The target is the biofilm growth-associated repressor from Kiritimatiellales.

Target sequence: MLIPMATKQTECALDKMAPEFVGQAADMLRLLAHPARLRIVDALNSMGELSVHAITEHLDIAQAATSQHLNQMRRVGLVKAERRGKEVWYSIADARPIALLNCLCNCCERNE

Starting nanobody, numbered sequentially along the chain: EVQLVESGGGLVQAGGSLRLSCVASGISSNLDEAAWYRQPPGNERDWVATIYKDETGYADSVKGRFTVSRDNAKNTLYLQMNSLEPEDTATYYCWDRRNRIWGQGTLVTVSS

Predicted structure:
Amino acid sequence: MLIPMATKQTECALDKMAPEFVGQAADMLRLLAHPARLRIVDALNSMGELSVHAITEHLDIAQAATSQHLNQMRRVGLVKAERRGKEVWYSIADARPIALLNCLCNCCERNE
Amino acid sequence: EVQLVESGGGLVQAGGSLRLSCVASGISSNLDEAAWYRQPPGNERDWVATIYKDETGYADSVKGRFTVSRDNAKNTLYLQMNSLEPEDTATYYCWDRRNRIWGQGTLVTVSS
């Protein structure tokens, strides 16, 4: 295979990472292994901050289910919440899911 | 075909103000799920502000200084930028989520 590489990222070696980092990465991947949570990350990345109401309309699911996803994501530090009047607004608190999504999207576009 | 055209950029001194406009043409209904982004020279595109129906959100760096608004009758999204700082220098892009399109951008330069 002769595909030229314009930029080579630093090679990642899990053996050189602290064990707690590897565990945290696995936990993040486990949580993101849900279509609704991936869509939440995508929506917040696209729109910056969104209310629970707006996220619910975007996902087209029950608000209780949306809130459950957001609470799970908040507890592990992937998103943060801020109350603004009667609504709770969410934003990305951890950039790693955004990088993962960009990698996955780029790989799919290249391998079609 | 739907197009977004930004305007209102230019050179302004620090502490000054500018108002950006983004006019949607074609099938775009009213820019009710839309955002402003900016790309500083040599950097990645950063989220600035969002409008989702009647709700608005802002990046921490612009809160209290920038205001996003929309005029449904004119199919136009606005970004009022006050108290501009040199760090606000960037090409500003309009994003319409419904049609998943970007405008061409309008350059804002803030001199010290």
């Amino acid at each position: 295979m002769l595909i030229p590489m314009a930029t080579k990222q630093t090679e990642c070696a899990l053996d050189k990472m602290a064990p707690e980092f590897v565990g945290q990465a696995a936990d993040m991947l486990r949580l993101l292994a849900h279509p609704a949570r991936l869509r939440i990350v995508d929506a917040l990345n696209s729109m910056g901050e969104l209310s629970v109401h707006a996220i619910t309309e975007h996902l087209d699911i029950a608000q209780a289910a949306t809130s459950q996803h957001l609470n799970q994501m908040r507890r592990v530090g992937l998103v943060k919440a801020e109350r603004r009047g009667k609504e709770v607004w969410y934003s990305i608190a951890d950039a790693r899911p955004i990088a993962l999504l960009n990698c996955l999207c780029n790989c799919c576009e290249r391998n079609e | 075909e739907v197009q977004l055209v930004e305007s209102g950029g230019g050179l302004v001194q620090a502490g000054g103000s500018l108002r950006l406009s983004c006019v949607a043409s074609g099938i775009s209904s009213n820019l009710d799920e839309a955002a402003w982004y900016r790309q500083p020279p040599g950097n990645e595109r950063d989220w600035v502000a969002t409008i989702y129906k009647d709700e608005t959100g802002y990046a921490d760096s612009v809160k209290g200084r920038f205001t996003v608004s929309r005029d449904n009758a004119k199919n136009t999204l606005y970004l009022q930028m006050n108290s501009l700082e040199p760090e606000d220098t960037a090409t500003y892009y309009c994003w319409d989520r419904r049609n998943r399109i970007w405008g061409q951008g309008t350059l804002v330069t803030v001199s010290s």

All structures and effects on binding described here come from computational prediction, not from laboratory measurement.

## Design 1: position 57

Changing the binder's glycine 57 to serine, in CDR2, is predicted to boost binding. The starting nanobody has no reliable modelled placement, whereas Ser57 hydrogen-bonds to the backbone of target Glu49 and rests against target Trp89. Serine adds a hydroxyl and is less flexible than glycine, either of which may help seat the loop. This design becomes the baseline.

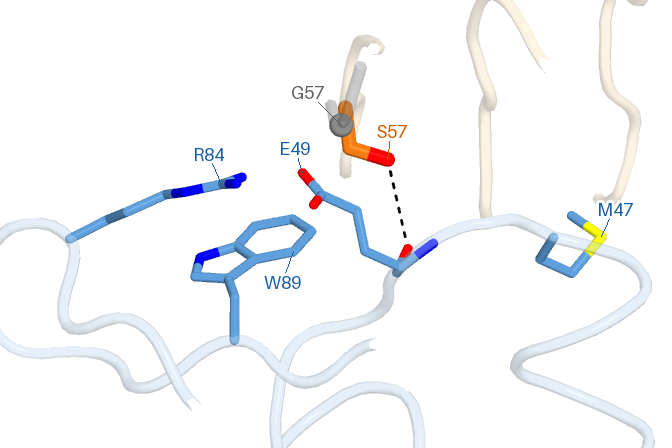
Glycine 57 to serine (old side chain gray, new orange) near target Met47, Glu49, Arg84 and Trp89 (blue). The close-ups each come from a single predicted structure, whose polar contacts are dashed; the text goes by what most predictions agree on, which may be fewer bonds.

## Design 2: position 33

With glutamate 33 to phenylalanine, in CDR1, predicted affinity is higher. The glutamate only grazes target Met47, but the ring lies against target Met47, Leu50 and His58, a largely nonpolar patch that probably suits it better than a charge. Binder Tyr52 also shifts from target Leu50 to Glu57, while binder Tyr37 loses a hydrogen bond to the target backbone. Phe33 joins the baseline.

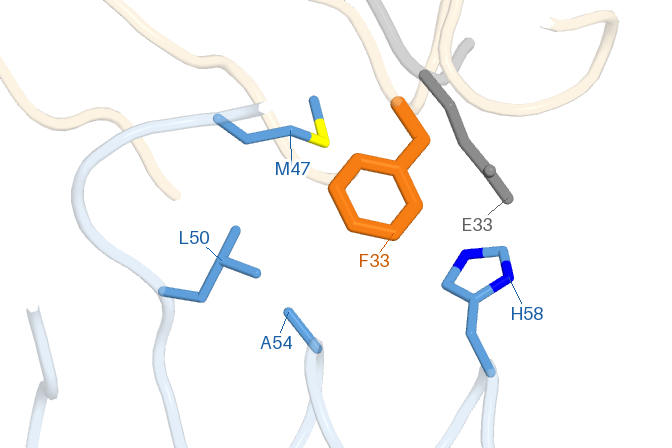
Glutamate 33 to phenylalanine near target Met47, Leu50, Ala54 and His58.

## Design 3: positions 55 and 95

Combining glutamate 55 to phenylalanine with tryptophan 95 to aspartate is predicted to diminish binding sharply, leaving no dependable placement. In the baseline, Glu55 hydrogen-bonds to target Ser51 and touches Trp89, while Trp95 in CDR3 covers target Ser46 and Met47. The pair removes a hydrogen-bonding group and puts a charge beside methionine, and the two effects cannot be separated. Neither substitution is kept.

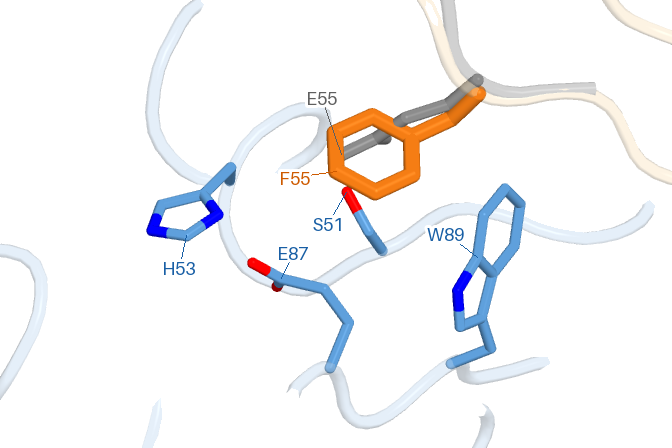
Glutamate 55 to phenylalanine, overlaid on the earlier pose, near target Ser51, His53, Glu87 and Trp89.

## Design 4: position 52

The design carrying tyrosine 52 to glutamine, in CDR2, is expected to be a weaker binder. Glutamine preserves the hydrogen bond to target Glu57 and the contact with Ala54, but loses the ring's packing against Glu57. Binder Ser57 also loses its backbone hydrogen bond. The ring's broad surface seems to matter, and Tyr52 stays.

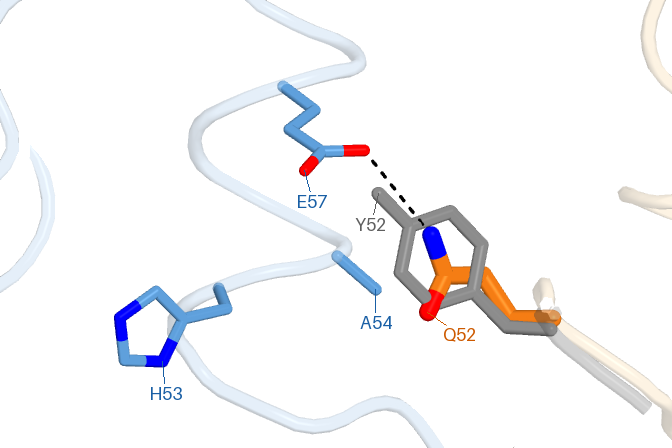
Tyrosine 52 to glutamine near target His53, Ala54 and Glu57.

## Design 5: positions 33 and 50

Predicted affinity is far lower with phenylalanine 33 to serine plus threonine 50 to lysine, and no reliable pose remains. Both original residues touch target Met47, and Thr50 also hydrogen-bonds to its backbone. Serine gives up the ring's coverage, while lysine may be too long for its site. Either could be responsible, and the baseline stands.

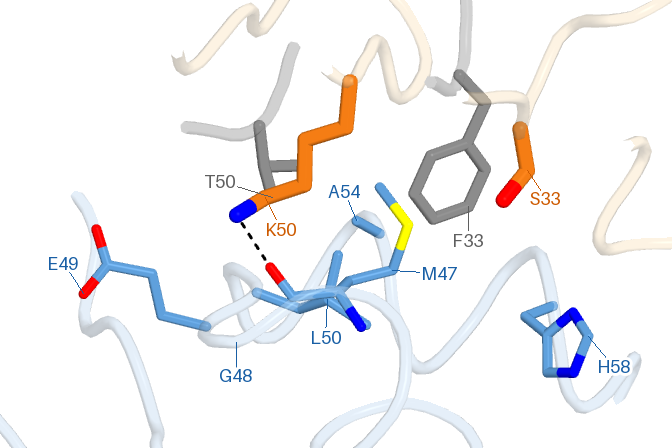
Phenylalanine 33 to serine and threonine 50 to lysine near target Met47, Gly48, Leu50 and His58.

## Design 6: positions 53 and 57

Lysine 53 to histidine, together with serine 57 to histidine, is computed to be strongly unfavorable. Lys53 forms a salt bridge with target Glu57, which a shorter, mostly neutral histidine would struggle to maintain. The second histidine brings a ring where serine fits against target Glu49 and Trp89. The placement becomes uncertain, and both substitutions are dropped.

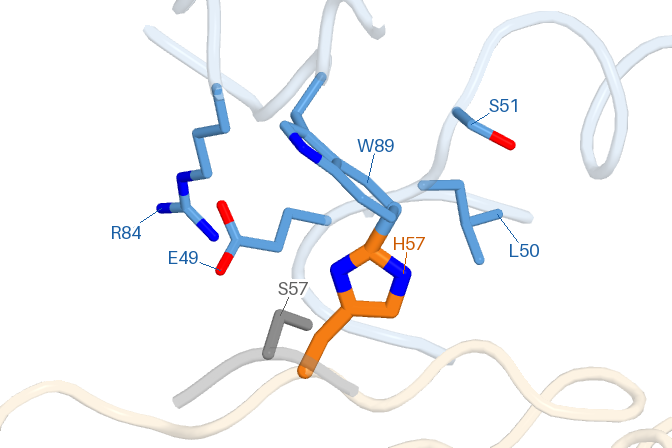
Serine 57 to histidine near target Glu49, Ser51, Arg84 and Trp89.

## Design 7: positions 33 and 53

With phenylalanine 33 to asparagine and lysine 53 to asparagine, the nanobody is predicted to bind much more weakly. Small neutral amides replace both the ring on target Met47, Leu50 and His58 and the charge paired with target Glu57. No credible pose survives, though each loss's share is unknown. The baseline is unchanged.

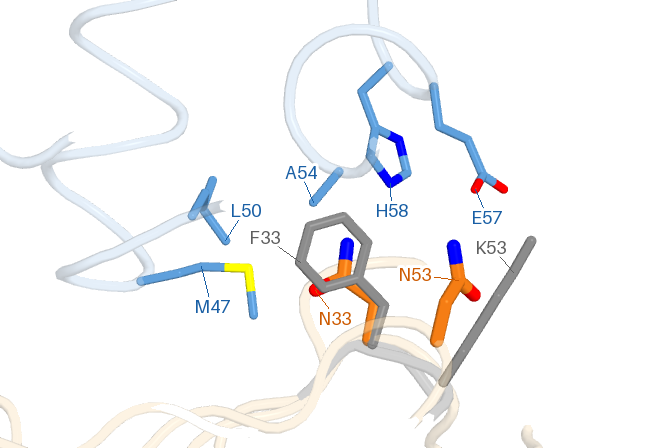
Asparagines replacing Phe33 and Lys53, overlaid on the earlier pose, near target Met47, Leu50, Glu57 and His58.

## Design 8: position 55

Glutamate 55 to tryptophan, in CDR2, is predicted to diminish binding. It removes a negative charge near target Glu87, but also the hydrogen bond to Ser51 and the packing on Trp89. The tryptophan merely brushes Glu87, and binder Phe33 slips off target Leu50. Glutamate's contacts apparently outweigh the repulsion, so it stays.

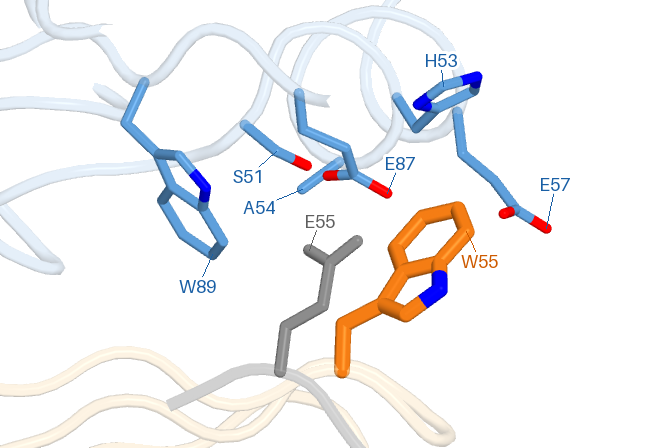
Glutamate 55 to tryptophan near target Ser51, His53, Glu87 and Trp89.

## Design 9: position 57

Serine 57 to tyrosine gives a much lower predicted affinity. Serine's contacts with target Glu49 and Trp89 give way to an unresolved placement. Together with the histidine design, this suggests there is little room for a ring here. Ser57 is retained.

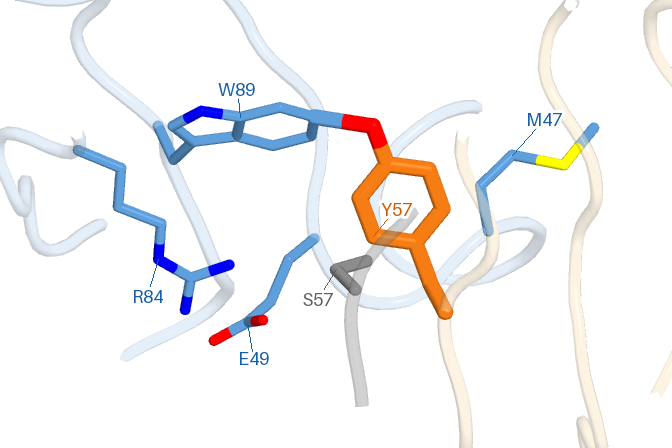
Serine 57 to tyrosine near target Met47, Glu49, Arg84 and Trp89.

## Design 10: position 52

Tyrosine 52 to phenylalanine leaves predicted affinity essentially unchanged. The hydrogen bond to target Glu57 disappears, but the ring still covers Ala54 and Glu57 and now touches His53. Since glutamine keeps that bond and fares worse, the ring appears more important than the hydroxyl. The baseline keeps tyrosine.

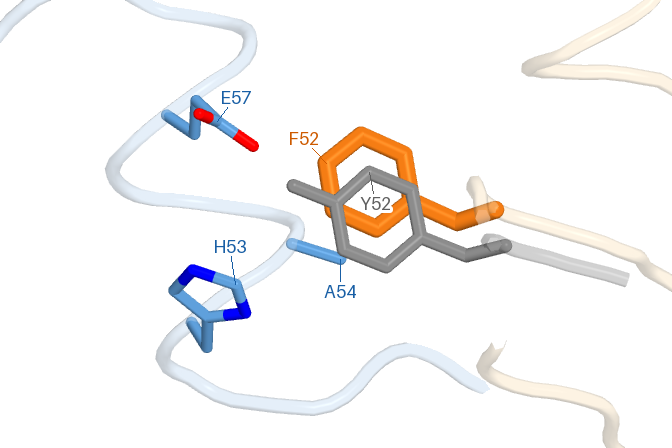
Tyrosine 52 to phenylalanine near target His53, Ala54 and Glu57.

## Design 11: position 52

Substituting tyrosine 52 to aspartate is computed to be highly unfavorable, with no trustworthy pose. Aspartate lacks the ring that covers target Ala54 and Glu57 and would bring a negative charge toward that glutamate. This may explain why it fares worse than neutral glutamine. It is discarded.

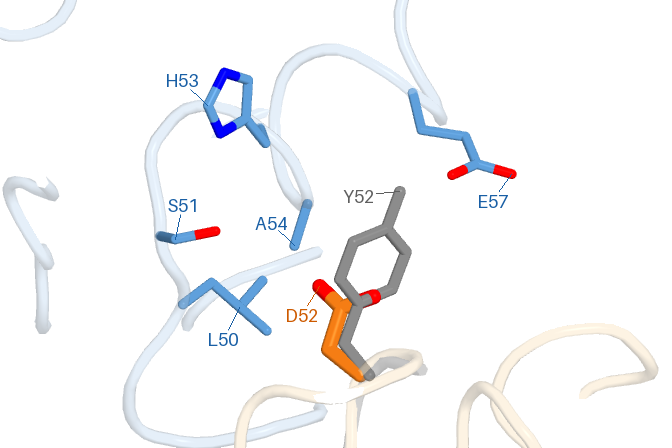
Tyrosine 52 to aspartate, overlaid on the earlier pose, near target His53, Ala54 and Glu57.

## Design 12: positions 50 and 52

Threonine 50 to serine, paired with tyrosine 52 to phenylalanine, is expected to yield a stronger binder. Ser50 keeps threonine's packing and backbone hydrogen bond at target Met47. Phe52 covers target Ala54 and Glu57 without a hydrogen bond, and binder Ser57 loses its bond to target Glu49. Because Phe52 alone makes no clear difference, the gain probably comes from Ser50 or the combination, although the contacts do not explain it. Both enter the baseline.

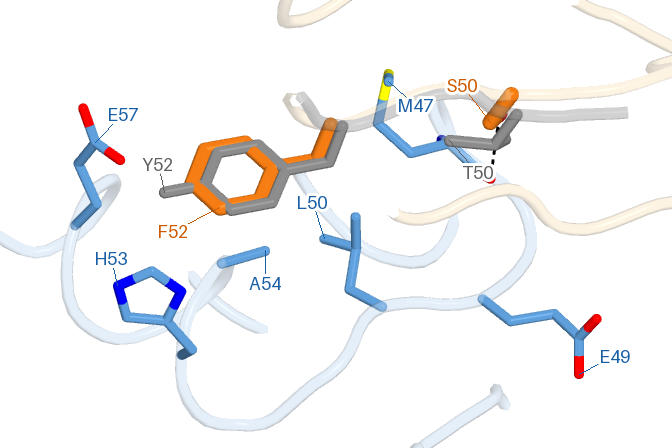
Threonine 50 to serine and tyrosine 52 to phenylalanine near target Met47, His53, Ala54 and Glu57.

## Design 13: positions 57 and 98

Predicted binding holds about level with serine 57 to threonine and arginine 98 to glutamine. Where serine touches target Glu49, threonine adds hydrogen bonds to Glu49 and Arg84 and packing on Trp89. Neither residue at binder position 98 makes a lasting contact here, while binder Arg97 gains one with target Ala43. Threonine seems to fit, but the added contacts bring no net benefit and the pair is not adopted.

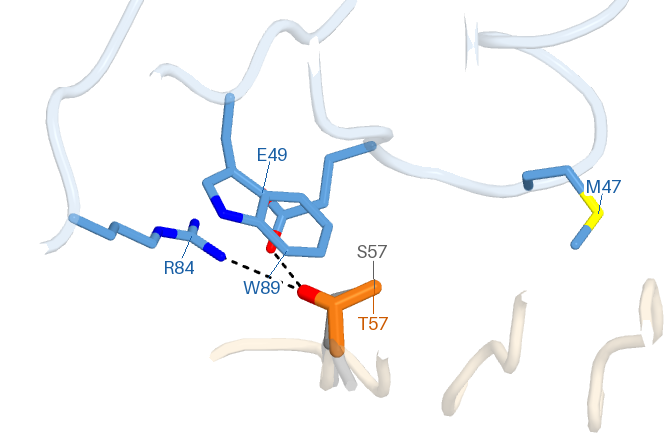
Serine 57 to threonine near target Met47, Glu49, Arg84 and Trp89.

## Design 14: positions 50 and 57

A design with serine 50 to aspartate and serine 57 to aspartate is predicted to bind far more weakly, and it has no settled placement. Asp50 lacks the hydroxyl that bonds to the backbone of target Met47, and Asp57 would sit beside the like-charged target Glu49. Either could be disruptive, and both serines remain.

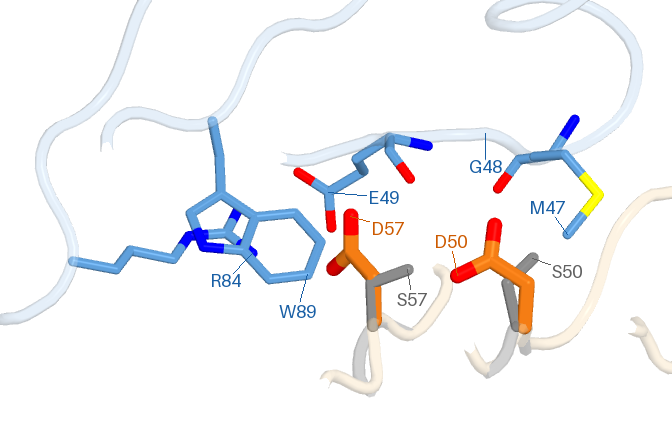
Aspartates replacing Ser50 and Ser57, overlaid on the earlier pose, near target Met47, Glu49, Arg84 and Trp89.

## Design 15: position 97

After arginine 97 to methionine, in CDR3, the nanobody is predicted to bind more tightly. Arginine touches target Met47, forms a salt bridge with Asp42 and hydrogen-bonds to His58. Methionine gives up those polar contacts and nestles against target Ala43, Ser46 and Met47. Binder Tyr37 also regains its hydrogen bond to the backbone of target Asn45 and touches Ser46. Close nonpolar packing on this helix appears to be worth more than the salt bridge, and Met97 joins the baseline.

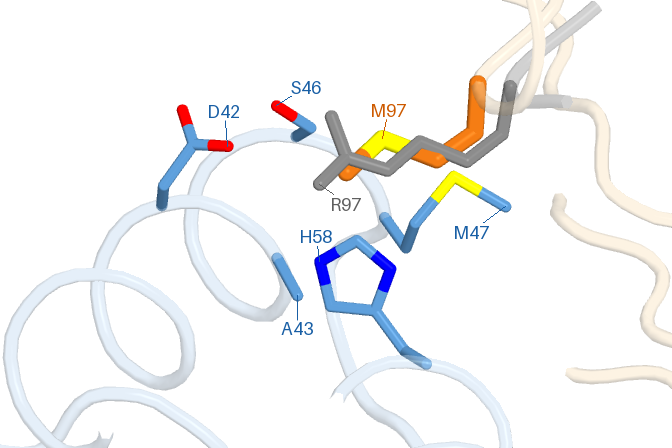
Arginine 97 to methionine near target Asp42, Ala43, Ser46, Met47 and His58.

## Design 16: position 34

Alanine 34 to leucine, in CDR1, has little effect on predicted binding. Both side chains only skim target Met47. Binder Phe33 gains contact with target Ala54, but binder Ala35, Tyr37 and Arg98 lose contacts with target Met47, Ser46 and Glu57, respectively. The extra bulk seems only to rearrange its neighbors, so alanine stays.

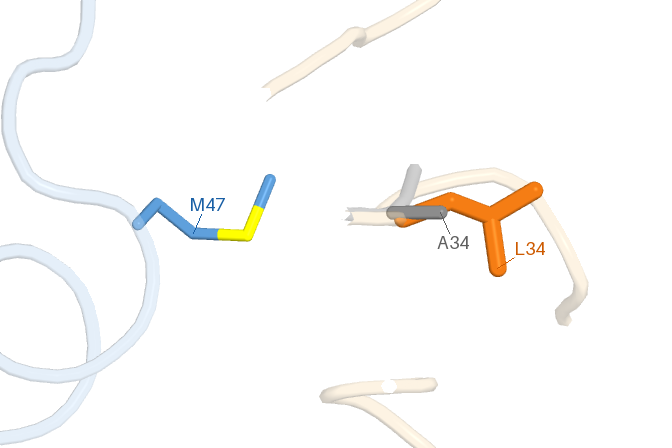
Alanine 34 to leucine near target Met47.

## What the predictions favor

The best design is design 15, carrying Phe33, Ser50, Phe52, Ser57 and Met97. It is predicted to bind far more tightly than the starting nanobody, although its modelled interface is only moderately certain.

Final sequence: EVQLVESGGGLVQAGGSLRLSCVASGISSNLDFAAWYRQPPGNERDWVASIFKDETSYADSVKGRFTVSRDNAKNTLYLQMNSLEPEDTATYYCWDMRNRIWGQGTLVTVSS

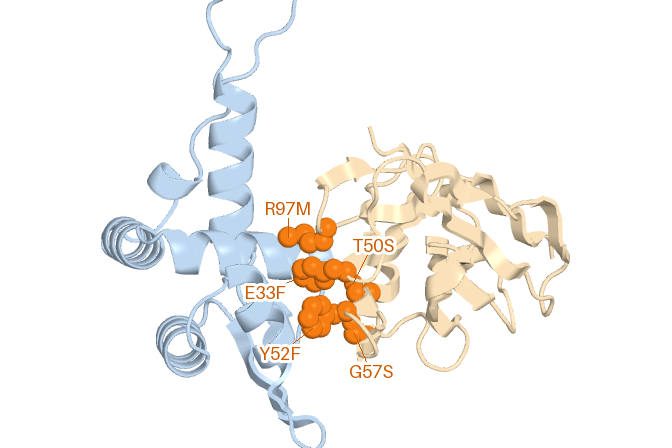
The final complex, with the target pale blue, the binder pale orange and the side chains that differ from the start as orange spheres.

The predictions favor surrounding target Met47 with uncharged side chains. Binder Phe33 and Met97 supply nonpolar surface, supported by Ala35 and Trp47, while Ser50, Trp47 and Tyr37 hydrogen-bond to the nearby target backbone. Binder position 52 needs an aromatic ring against target Ala54 and Glu57, and position 57 suits a small hydroxyl-bearing residue beside target Glu49 and Trp89.

Binder Glu55 is worth keeping for its hydrogen bond to target Ser51. Binder Lys53 and Arg98 pair with target Glu57, and binder Arg100 with target Asp42, although none of these salt bridges is tested alone.

The predictions disfavor glutamine or aspartate at binder position 52, tryptophan at 55 and tyrosine at 57. Small polar residues at 33, charges at 50 or 95 and replacements for Lys53 also warrant caution, though that evidence comes only from paired substitutions.